Engineer: The target is p53 and DNA damage-regulated protein 1 from Allomyces macrogynus.

Target sequence: MASARRASPPANHSSAASTNQNAANTDEYLTALATAEQLVEDIAAAQRLLADLDRQRTANREALTHLRKASTPKTKGWMDLGGMLVRLETPQIIQRLLKDQETIDEESTKARNTIQAKFRALEQLQQSNAERARQFELRASQS

Starting nanobody, numbered sequentially along the chain: EVQLVESGGGVVQPGGSLRLSCVASRIISSLDLTAWYRQTPGNQRDWLATILYLRILFYADSVKGRFTVSRDNAKNTVYLQMNSLRPEDTALYYCRDEGNNYWGQGTLVTVSS

Predicted starting complex, target first:
């Protein structure tokens, strides 16, 4: 019977069942770390989306402010809708911007909820990972 | 200090094309609300086109269909594409940051027959 040894990383001589258990525990730990890394990436992506939405909302608000003044442009305008320029009267442009603000608010709420949920998952996983690391360290220090 | 710098002016024959550029020298001018004007001697500056927050474009009737305003967000540059140029388009062309009321120094366009 080969048992796990304390101290520096020499090979140990566990039984076949114990060797398979240690490999499975190591695979589970590495999978948990990869999951945590994915959660961090997901949170960062949602934070970038939220920042983009906030910039769009601010830009639309400023555009609305300018469009509601006595018009300097005296003609129809063009608005980029889904990559296509559409010729619209100023009131139609204003109406579309107001609708866009509603959509932005909805998407911002979804992004904030995603961040919150993934943050809670990350905290729970990191607590579990810390416990796995303590248990691994305790086993390694026993001799 | 903030400066707007126009470029791309020059001499072109009637029917030709030019593309003017407007670049802010300082980051504080975002060019989100930018207009193009032109001026001939003895006259006031005439408004030509406005781009409002990347998505909304306005044009004066005198240039509709011939001039196009656009913006490259990555370069913080606003463009005026001028096609089908005519001798009456000869002028000093300015960009203006309408949000902060900054003017460029102008770039000269000459259309000679």
């Amino acid at each position: 019977m080969a048992s796990a040894r304390r101290a520096s990383p020499p090979a140990n001589h566990s039984s076949a069942a114990s060797t398979n258990q240690n490999a499975a525990n190591t695979d589970e730990y590495l999978t948990a770390l990869a999951t945590a890394e994915q959660l961090v990436e997901d949170i960062a992506a949602a934070q970038r989306l939220l920042a983009d939405l906030d910039r769009q909302r601010t830009a639309n608000r400023e555009a609305l402010t300018h469009l509601r003044k006595a018009s300097t442009p005296k003609t129809k305008g063009w608005m980029d809708l889904g990559g296509m320029l559409v010729r619209l009267e100023t009131p139609q442009i204003i109406q579309r911007l107001l609708k866009d603000q509603e959509t932005i608010d909805e998407e911002s709420t979804k992004a904030r909820n995603t961040i919150q949920a993934k943050f809670r998952a990350l905290e729970q996983l990191q607590q579990s990972n810390a416990e796995r690391a303590r248990q691994f360290e305790l086993r390694a220090s026993q001799s | 200090e903030v400066q707007l710098v126009e470029s791309g002016g020059g001499v072109v024959q009637p029917g030709g094309s030019l593309r003017l550029s407007c670049v802010a020298s300082r980051i504080i001018s975002s060019l989100d609300l930018t207009a193009w004007y032109r001026q001939t001697p003895g006259n006031q500056r005439d408004w030509l086109a406005t781009i409002l927050y990347l998505r909304i474009l306005f044009y004066a009737d005198s240039v509709k269909g011939r001039f196009t305003v656009s913006r490259d967000n990555a370069k913080n540059t606003v463009y005026l594409q001028m096609n089908s140029l005519r001798p009456e388009d000869t002028a000093l062309y300015y960009c203006r940051d309408e949000g902060n009321n900054y003017w460029g120094q102008g770039t000269l366009v000459t259309v000679s027959s």

Analyst: All structures and binding effects here are computed, and confirming them would take experiments.

Engineer: The first mutant is L57F. The binder's L57, in CDR2, rests against target L85 and shares a backbone hydrogen bond with target W78. What happens?

Analyst: Computed binding goes up sharply, and this becomes the reference. F57 keeps both contacts and also packs against W78, while binder Y53 gains contacts with target N60, L97 and D100. In this background the ring may cover the target's strands better, though Y53 could contribute too.

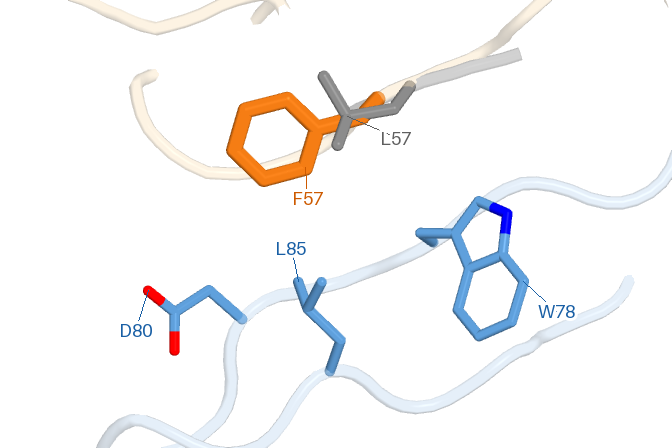
L57F beside target W78, D80 and L85, with the old side chain gray, the new one orange and target residues blue. Here and below, any dashes link polar atoms that lie close in one sampled model; the text counts only contacts that most of the models share.

Engineer: What about L52V? That CDR2 leucine lies against A63 and L67 on a target helix.

Analyst: It brings a predicted loss, so L52 stays. Valine keeps only A63, and binder Y53 loses target N60 and L97. The shorter side chain probably cannot span this hydrophobic patch.

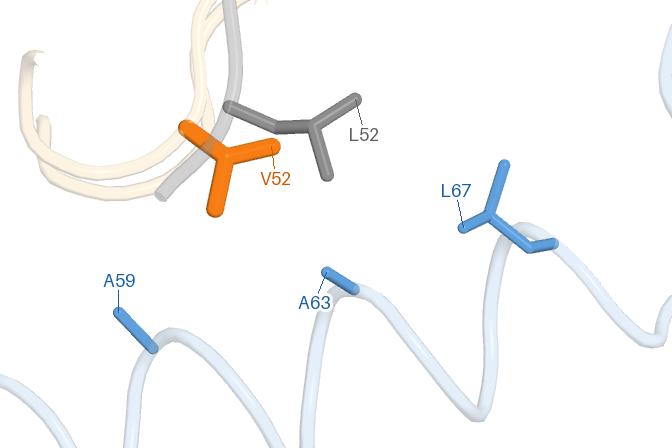
L52V with target A59, A63 and L67.

Engineer: Next is F57I, replacing the ring that touches target W78 and L85.

Analyst: Computed binding drops steeply, and no reliable bound arrangement emerges. Isoleucine branches close to the backbone and may fit poorly in this particular design, but there are no contacts to check that against.

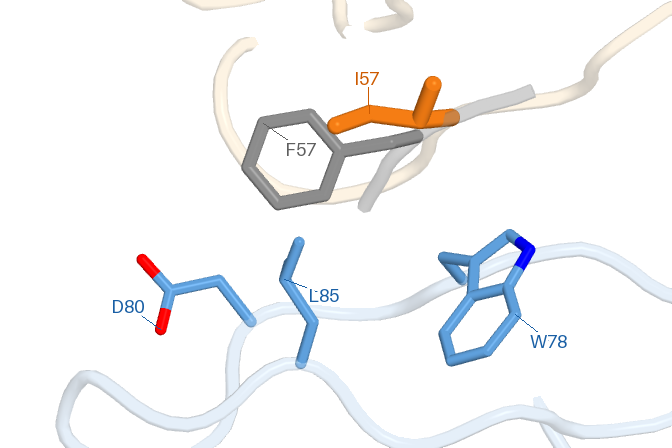
F57I with target W78, D80 and L85.

Engineer: And F57Y, which adds a hydroxyl to that same ring?

Analyst: That is a predicted loss, so the reference keeps F57. Tyrosine preserves the local contacts, but binder Y53 loses target N60 and L97. The hydroxyl might nudge the loop, although the contacts at 57 do not explain the result.

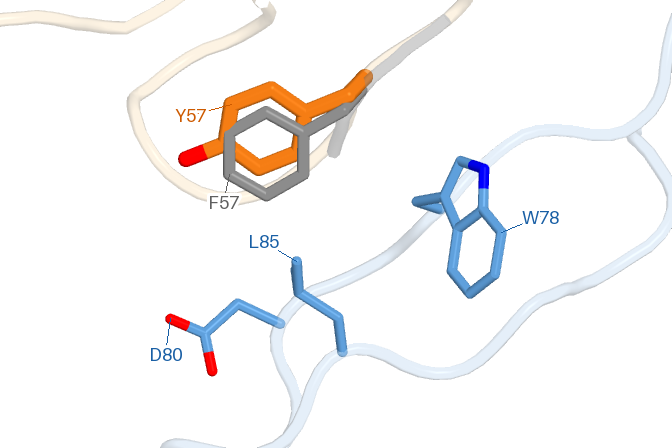
F57Y with target W78, D80 and L85.

Engineer: Now R26S comes with F57D. In CDR1, R26 sits near the like-charged target R55, while F57 covers target W78 and L85.

Analyst: The pair gives a large predicted loss, with no dependable placement on the target. A carboxylate against hydrophobic side chains is a plausible cause, but neither replacement is tested alone.

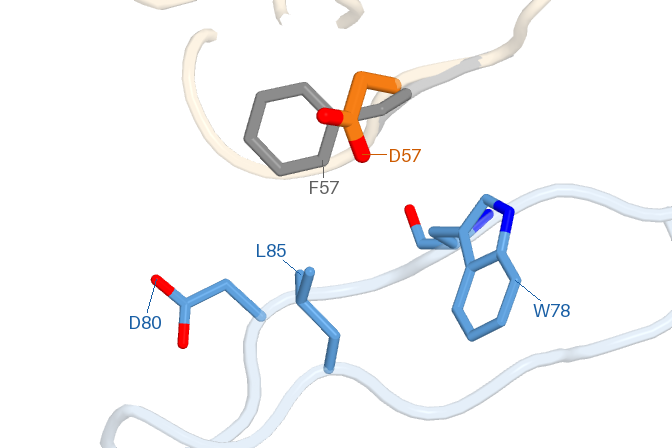
F57D laid onto the earlier design's pose, with target W78, D80 and L85.

Engineer: How about S30A with L33N, both in CDR1? S30 has no consistent partner, and L33 leans on target H66.

Analyst: Computed binding goes up, and both join F57 in the reference. N33 hydrogen-bonds to target E62 and the backbone of A59, and touches A63. A30 has no stable contact, while binder L52 picks up H66. Asparagine's small amide seems well matched to the helix's polar groups, though S30A may share the credit.

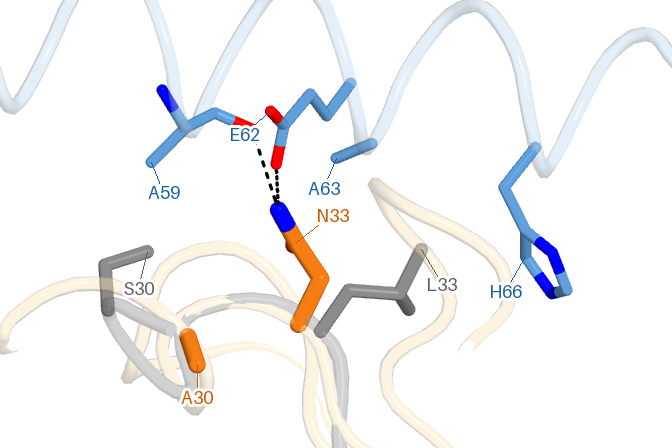
L33N and S30A with target A59, E62, A63 and H66.

Engineer: Then N33H exchanges that amide, bonded to target A59 and E62, for a ring.

Analyst: The predicted loss is large. Histidine touches target H66 but makes neither hydrogen bond, and binder D32 and Y53 also shed contacts. It probably cannot put its polar atoms where asparagine does, and N33 stays.

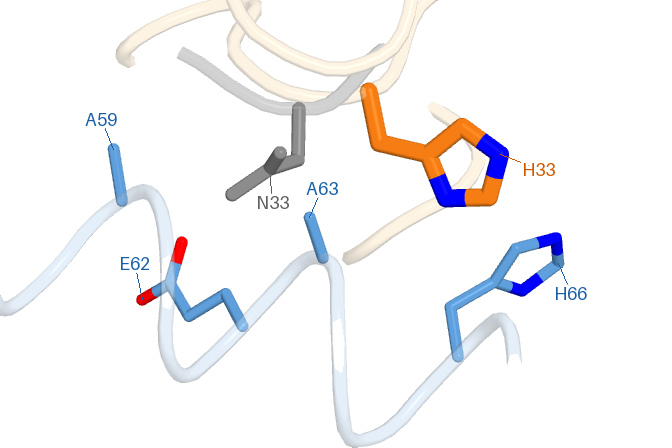
N33H with target A59, E62, A63 and H66.

Engineer: What does Y59K do? This CDR2 tyrosine lies against target W78.

Analyst: Computed binding falls a long way, and the complex has no trustworthy pose. A flexible, charged lysine may be a poor substitute for a ring beside tryptophan. The reference is unchanged.

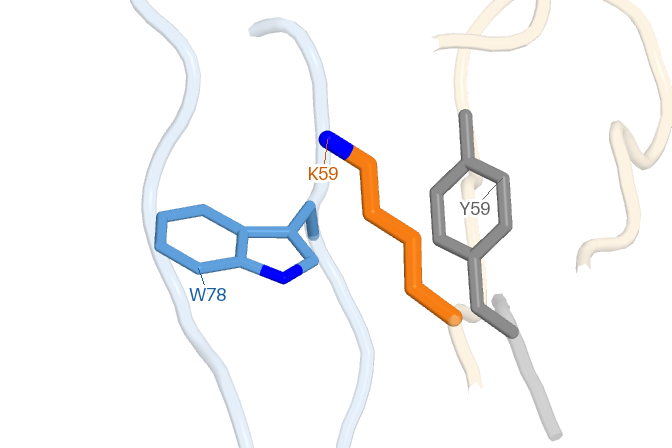
Y59K with target W78.

Engineer: Take N33F with L52W. N33 bonds to target A59 and E62, and L52 contacts target A63, H66 and L67.

Analyst: Together they cause a large predicted loss. F33 sits on the helix without the hydrogen bonds, and W52 keeps H66 and L67 but loses A63. Lost polar bonds or crowding could be responsible, and the two replacements cannot be separated.

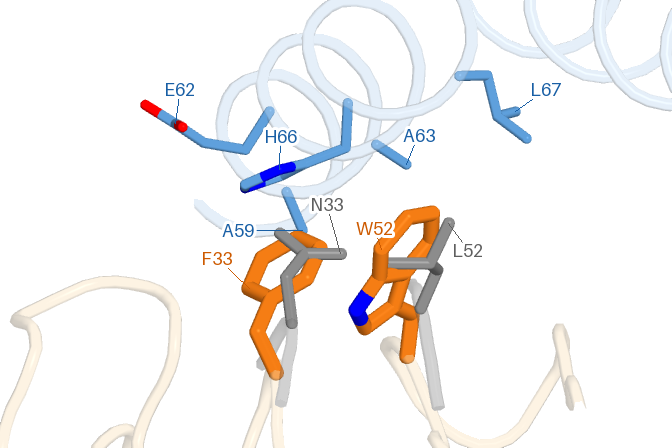
N33F and L52W with target A59, E62, A63, H66 and L67.

Engineer: F57I appears again, now alongside A30 and N33. The phenylalanine still touches target W78 and L85.

Analyst: This time computed binding is about level, and the reference stands. I57 retains the backbone bond to W78 while losing the side-chain packing. The contrast with the earlier isoleucine mutant suggests that this position's tolerance depends on the rest of the binder, perhaps on anchoring by N33.

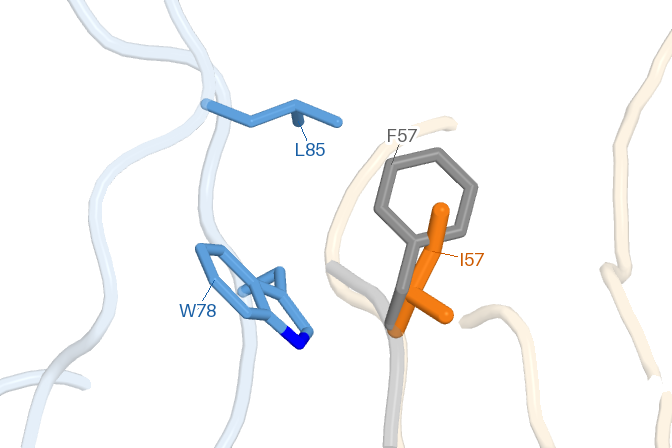
F57I with target W78 and L85.

Engineer: Next are R55K and N100S. Binder R55, in CDR2, has a backbone bond to target D80 and a salt bridge to target D100. Binder N100, in CDR3, grazes target E62.

Analyst: There is essentially no predicted change, and neither is kept. Lysine preserves both interactions, so either positive side chain seems to serve. S100 has no lasting contact.

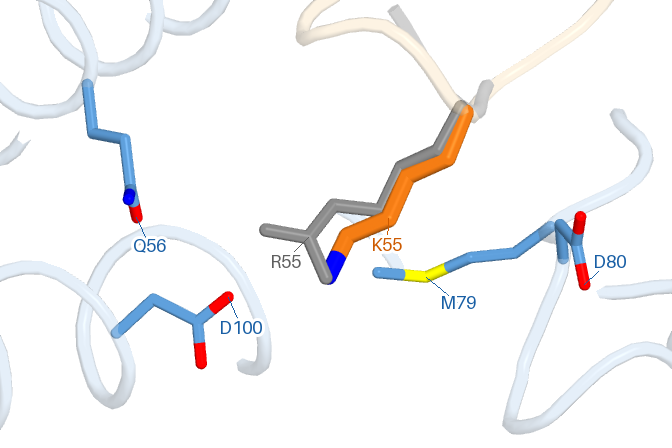
R55K with target Q56, M79, D80 and D100.

Engineer: What about S29A with F57L? S29, in CDR1, only brushes target R55, and the ring on target W78 and L85 reverts to leucine.

Analyst: That is a predicted gain, and the mutant becomes the reference. A29 has no regular partner, and L57 keeps L85 and the backbone bond. Binder R55 moves its salt bridge from target D100 to D80, binder L54 meets target Q56, and binder R71 is no longer near target R55. These shifts may outweigh the lost W78 packing, but neither replacement can be credited alone.

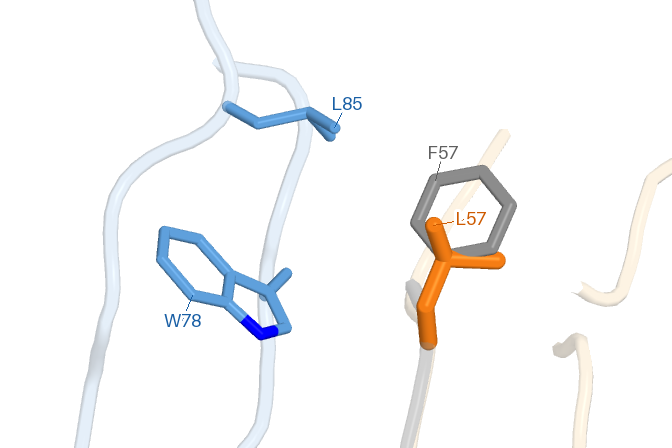
F57L with target W78 and L85.

Engineer: Now D32R with L57I. In CDR1, D32 forms a salt bridge with target R55 and touches target A59, while L57 contacts target W78 and L85.

Analyst: Computed binding goes down heavily, leaving no convincing docked structure. Reversing the charge probably sets two arginines against each other, although isoleucine may also contribute.

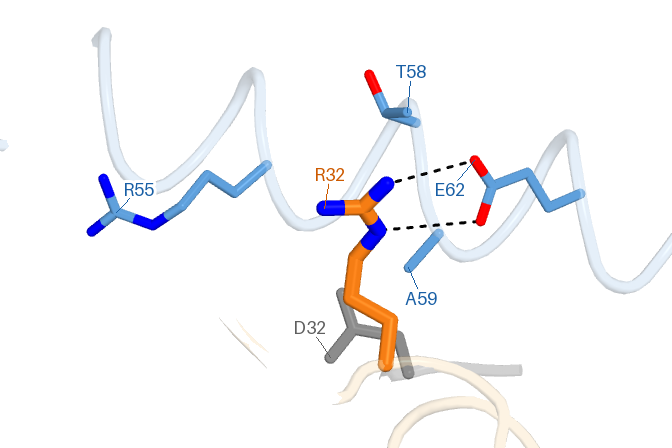
D32R with target R55, T58, A59 and E62.

Engineer: And G99D? This CDR3 glycine makes only marginal contact with target E62.

Analyst: A large predicted loss follows. D99 finds no steady partner and the binder shifts, losing the D32 salt bridge and N33's bond to target A59. Repulsion from E62 is possible, as is a need for glycine's small size or flexibility.

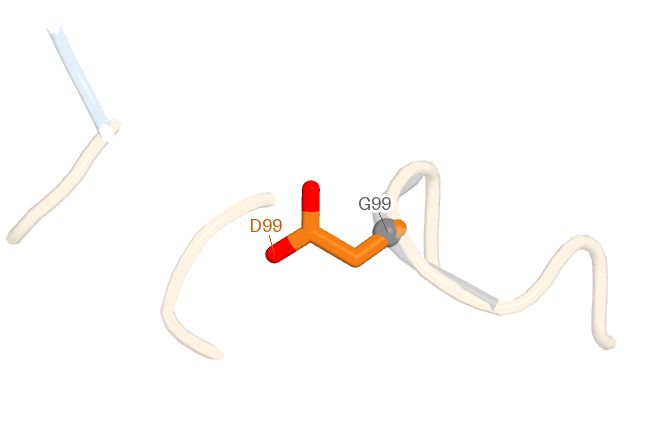
G99D, with the old binder laid onto the new pose and no target residue near enough to draw.

Engineer: Another mutant combines Y53Q and G99N. Besides that glycine near E62, it replaces a CDR2 tyrosine that spans target Q56, A59, N60 and L97 and hydrogen-bonds to target D100.

Analyst: Computed binding is far lower. Q53 hydrogen-bonds to N60 but does not reach L97 or D100, and N99 has no consistent contact. The pose shifts, losing the same D32 and N33 bonds. Since asparagine is neutral, removing glycine may matter beyond charge, though the missing tyrosine confounds that reading.

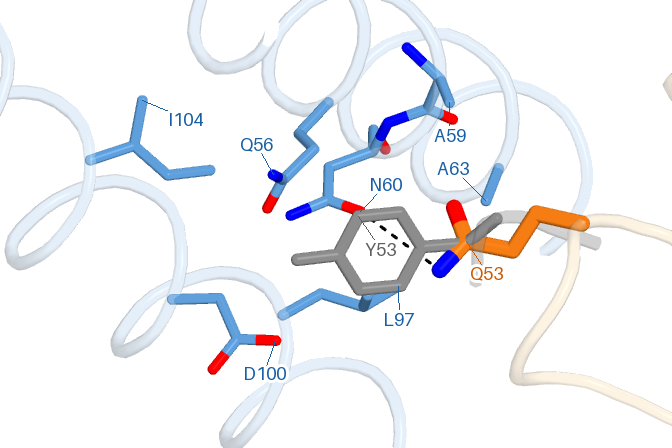
Y53Q with target Q56, A59, N60, A63, L97, D100 and I104.

Engineer: What happens with A30E, where the CDR1 alanine just reaches target R55?

Analyst: Computed binding hardly moves, so A30 stays. Glutamate packs against that arginine and forms a salt bridge, but the cost of stripping water from the charges may cancel the benefit.

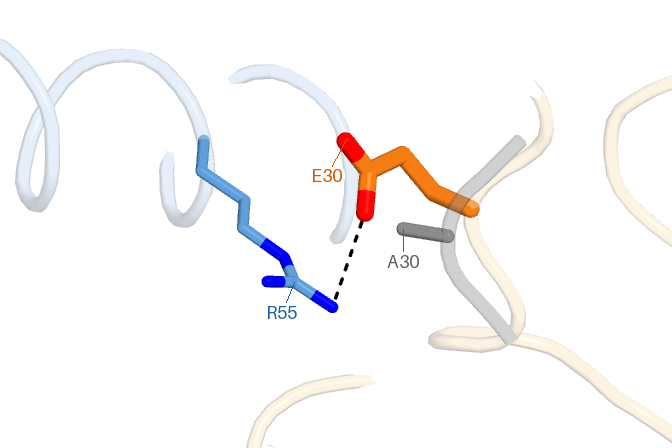
A30E with target R55.

Engineer: Consider Y59A with N100Y. Binder Y59 now only skims target T75 and W78, and binder N100 lightly touches target E62.

Analyst: The result is a predicted loss. The alanine has no stable contact, and Y100 still only grazes E62. Binder Y53 and L54 gain contacts, but binder R55 loses its backbone bond to target D80. Looser strand pairing may be the cost, arising from either replacement.

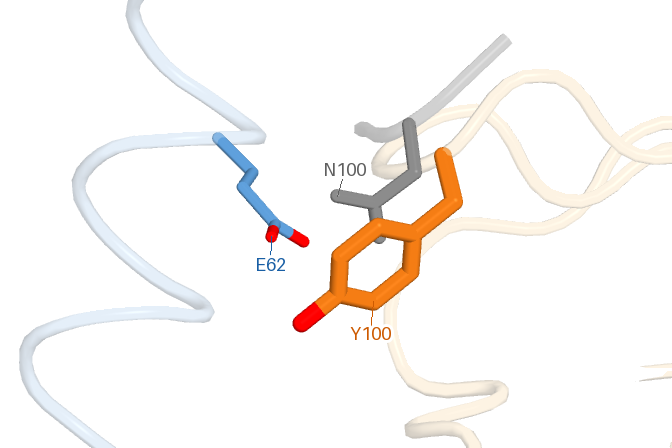
N100Y with target E62.

Engineer: And L52P with Y53I? L52 covers target A63, H66 and L67, while Y53 stretches from target Q56, A59 and N60 across to L97 and D100.

Analyst: Computed binding plunges, and no credible pose remains. Proline may distort CDR2, and isoleucine lacks tyrosine's reach and hydroxyl, but their separate effects are unknown.

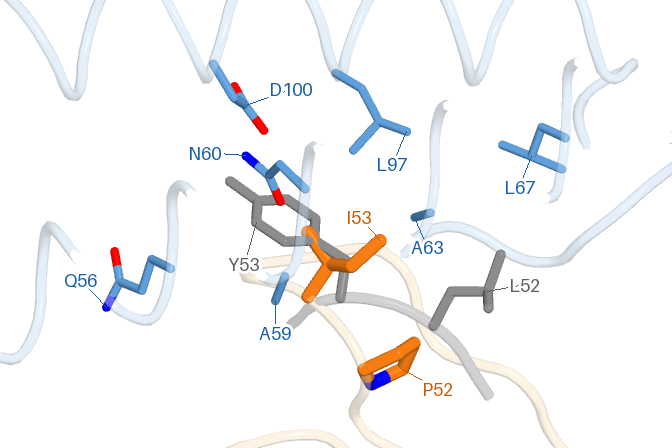
Y53I and L52P with target Q56, A59, N60, A63, L67, L97 and D100.

Engineer: Which design comes out best overall?

Analyst: The one carrying S29A, S30A and L33N, with position 57 back at leucine. It shows a large predicted gain over the start and a confidently modelled interface.

Its sequence is: EVQLVESGGGVVQPGGSLRLSCVASRIIAALDNTAWYRQTPGNQRDWLATILYLRILFYADSVKGRFTVSRDNAKNTVYLQMNSLRPEDTALYYCRDEGNNYWGQGTLVTVSS

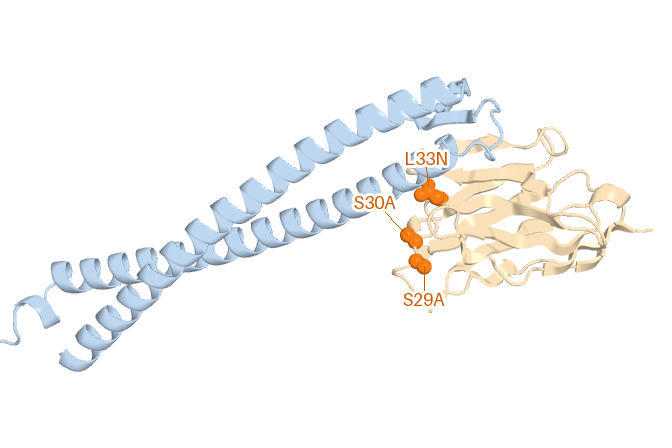
The whole final complex, with the target pale blue, the binder pale orange and side chains that differ from the start as orange spheres.

Engineer: So what does this target want from a binder?

Analyst: The predictions favor a CDR2 whose backbone, at 55 and 57, pairs with target D80 and W78. Around it they favor leucine at 52 against the helix, tyrosine at 53 reaching target L97 and D100, and a positive side chain at 55. Binder I56 and F58 add hydrophobic packing, though neither is varied. Position 57 suits leucine or phenylalanine, depending on the rest of the sequence. In CDR1, the preferred arrangement has an acid at 32 facing target R55 and a small hydrogen-bonding amide at 33 beside target A59 and E62.

The predictions argue against shortening binder L52, swapping N33 for a ring, putting tyrosine at 57 or lysine at 59, and replacing G99. Isoleucine at 57 is unreliable. Arginine at 32, aspartate at 57 and proline or tryptophan at 52 also look unfavorable, though each appears only alongside another replacement.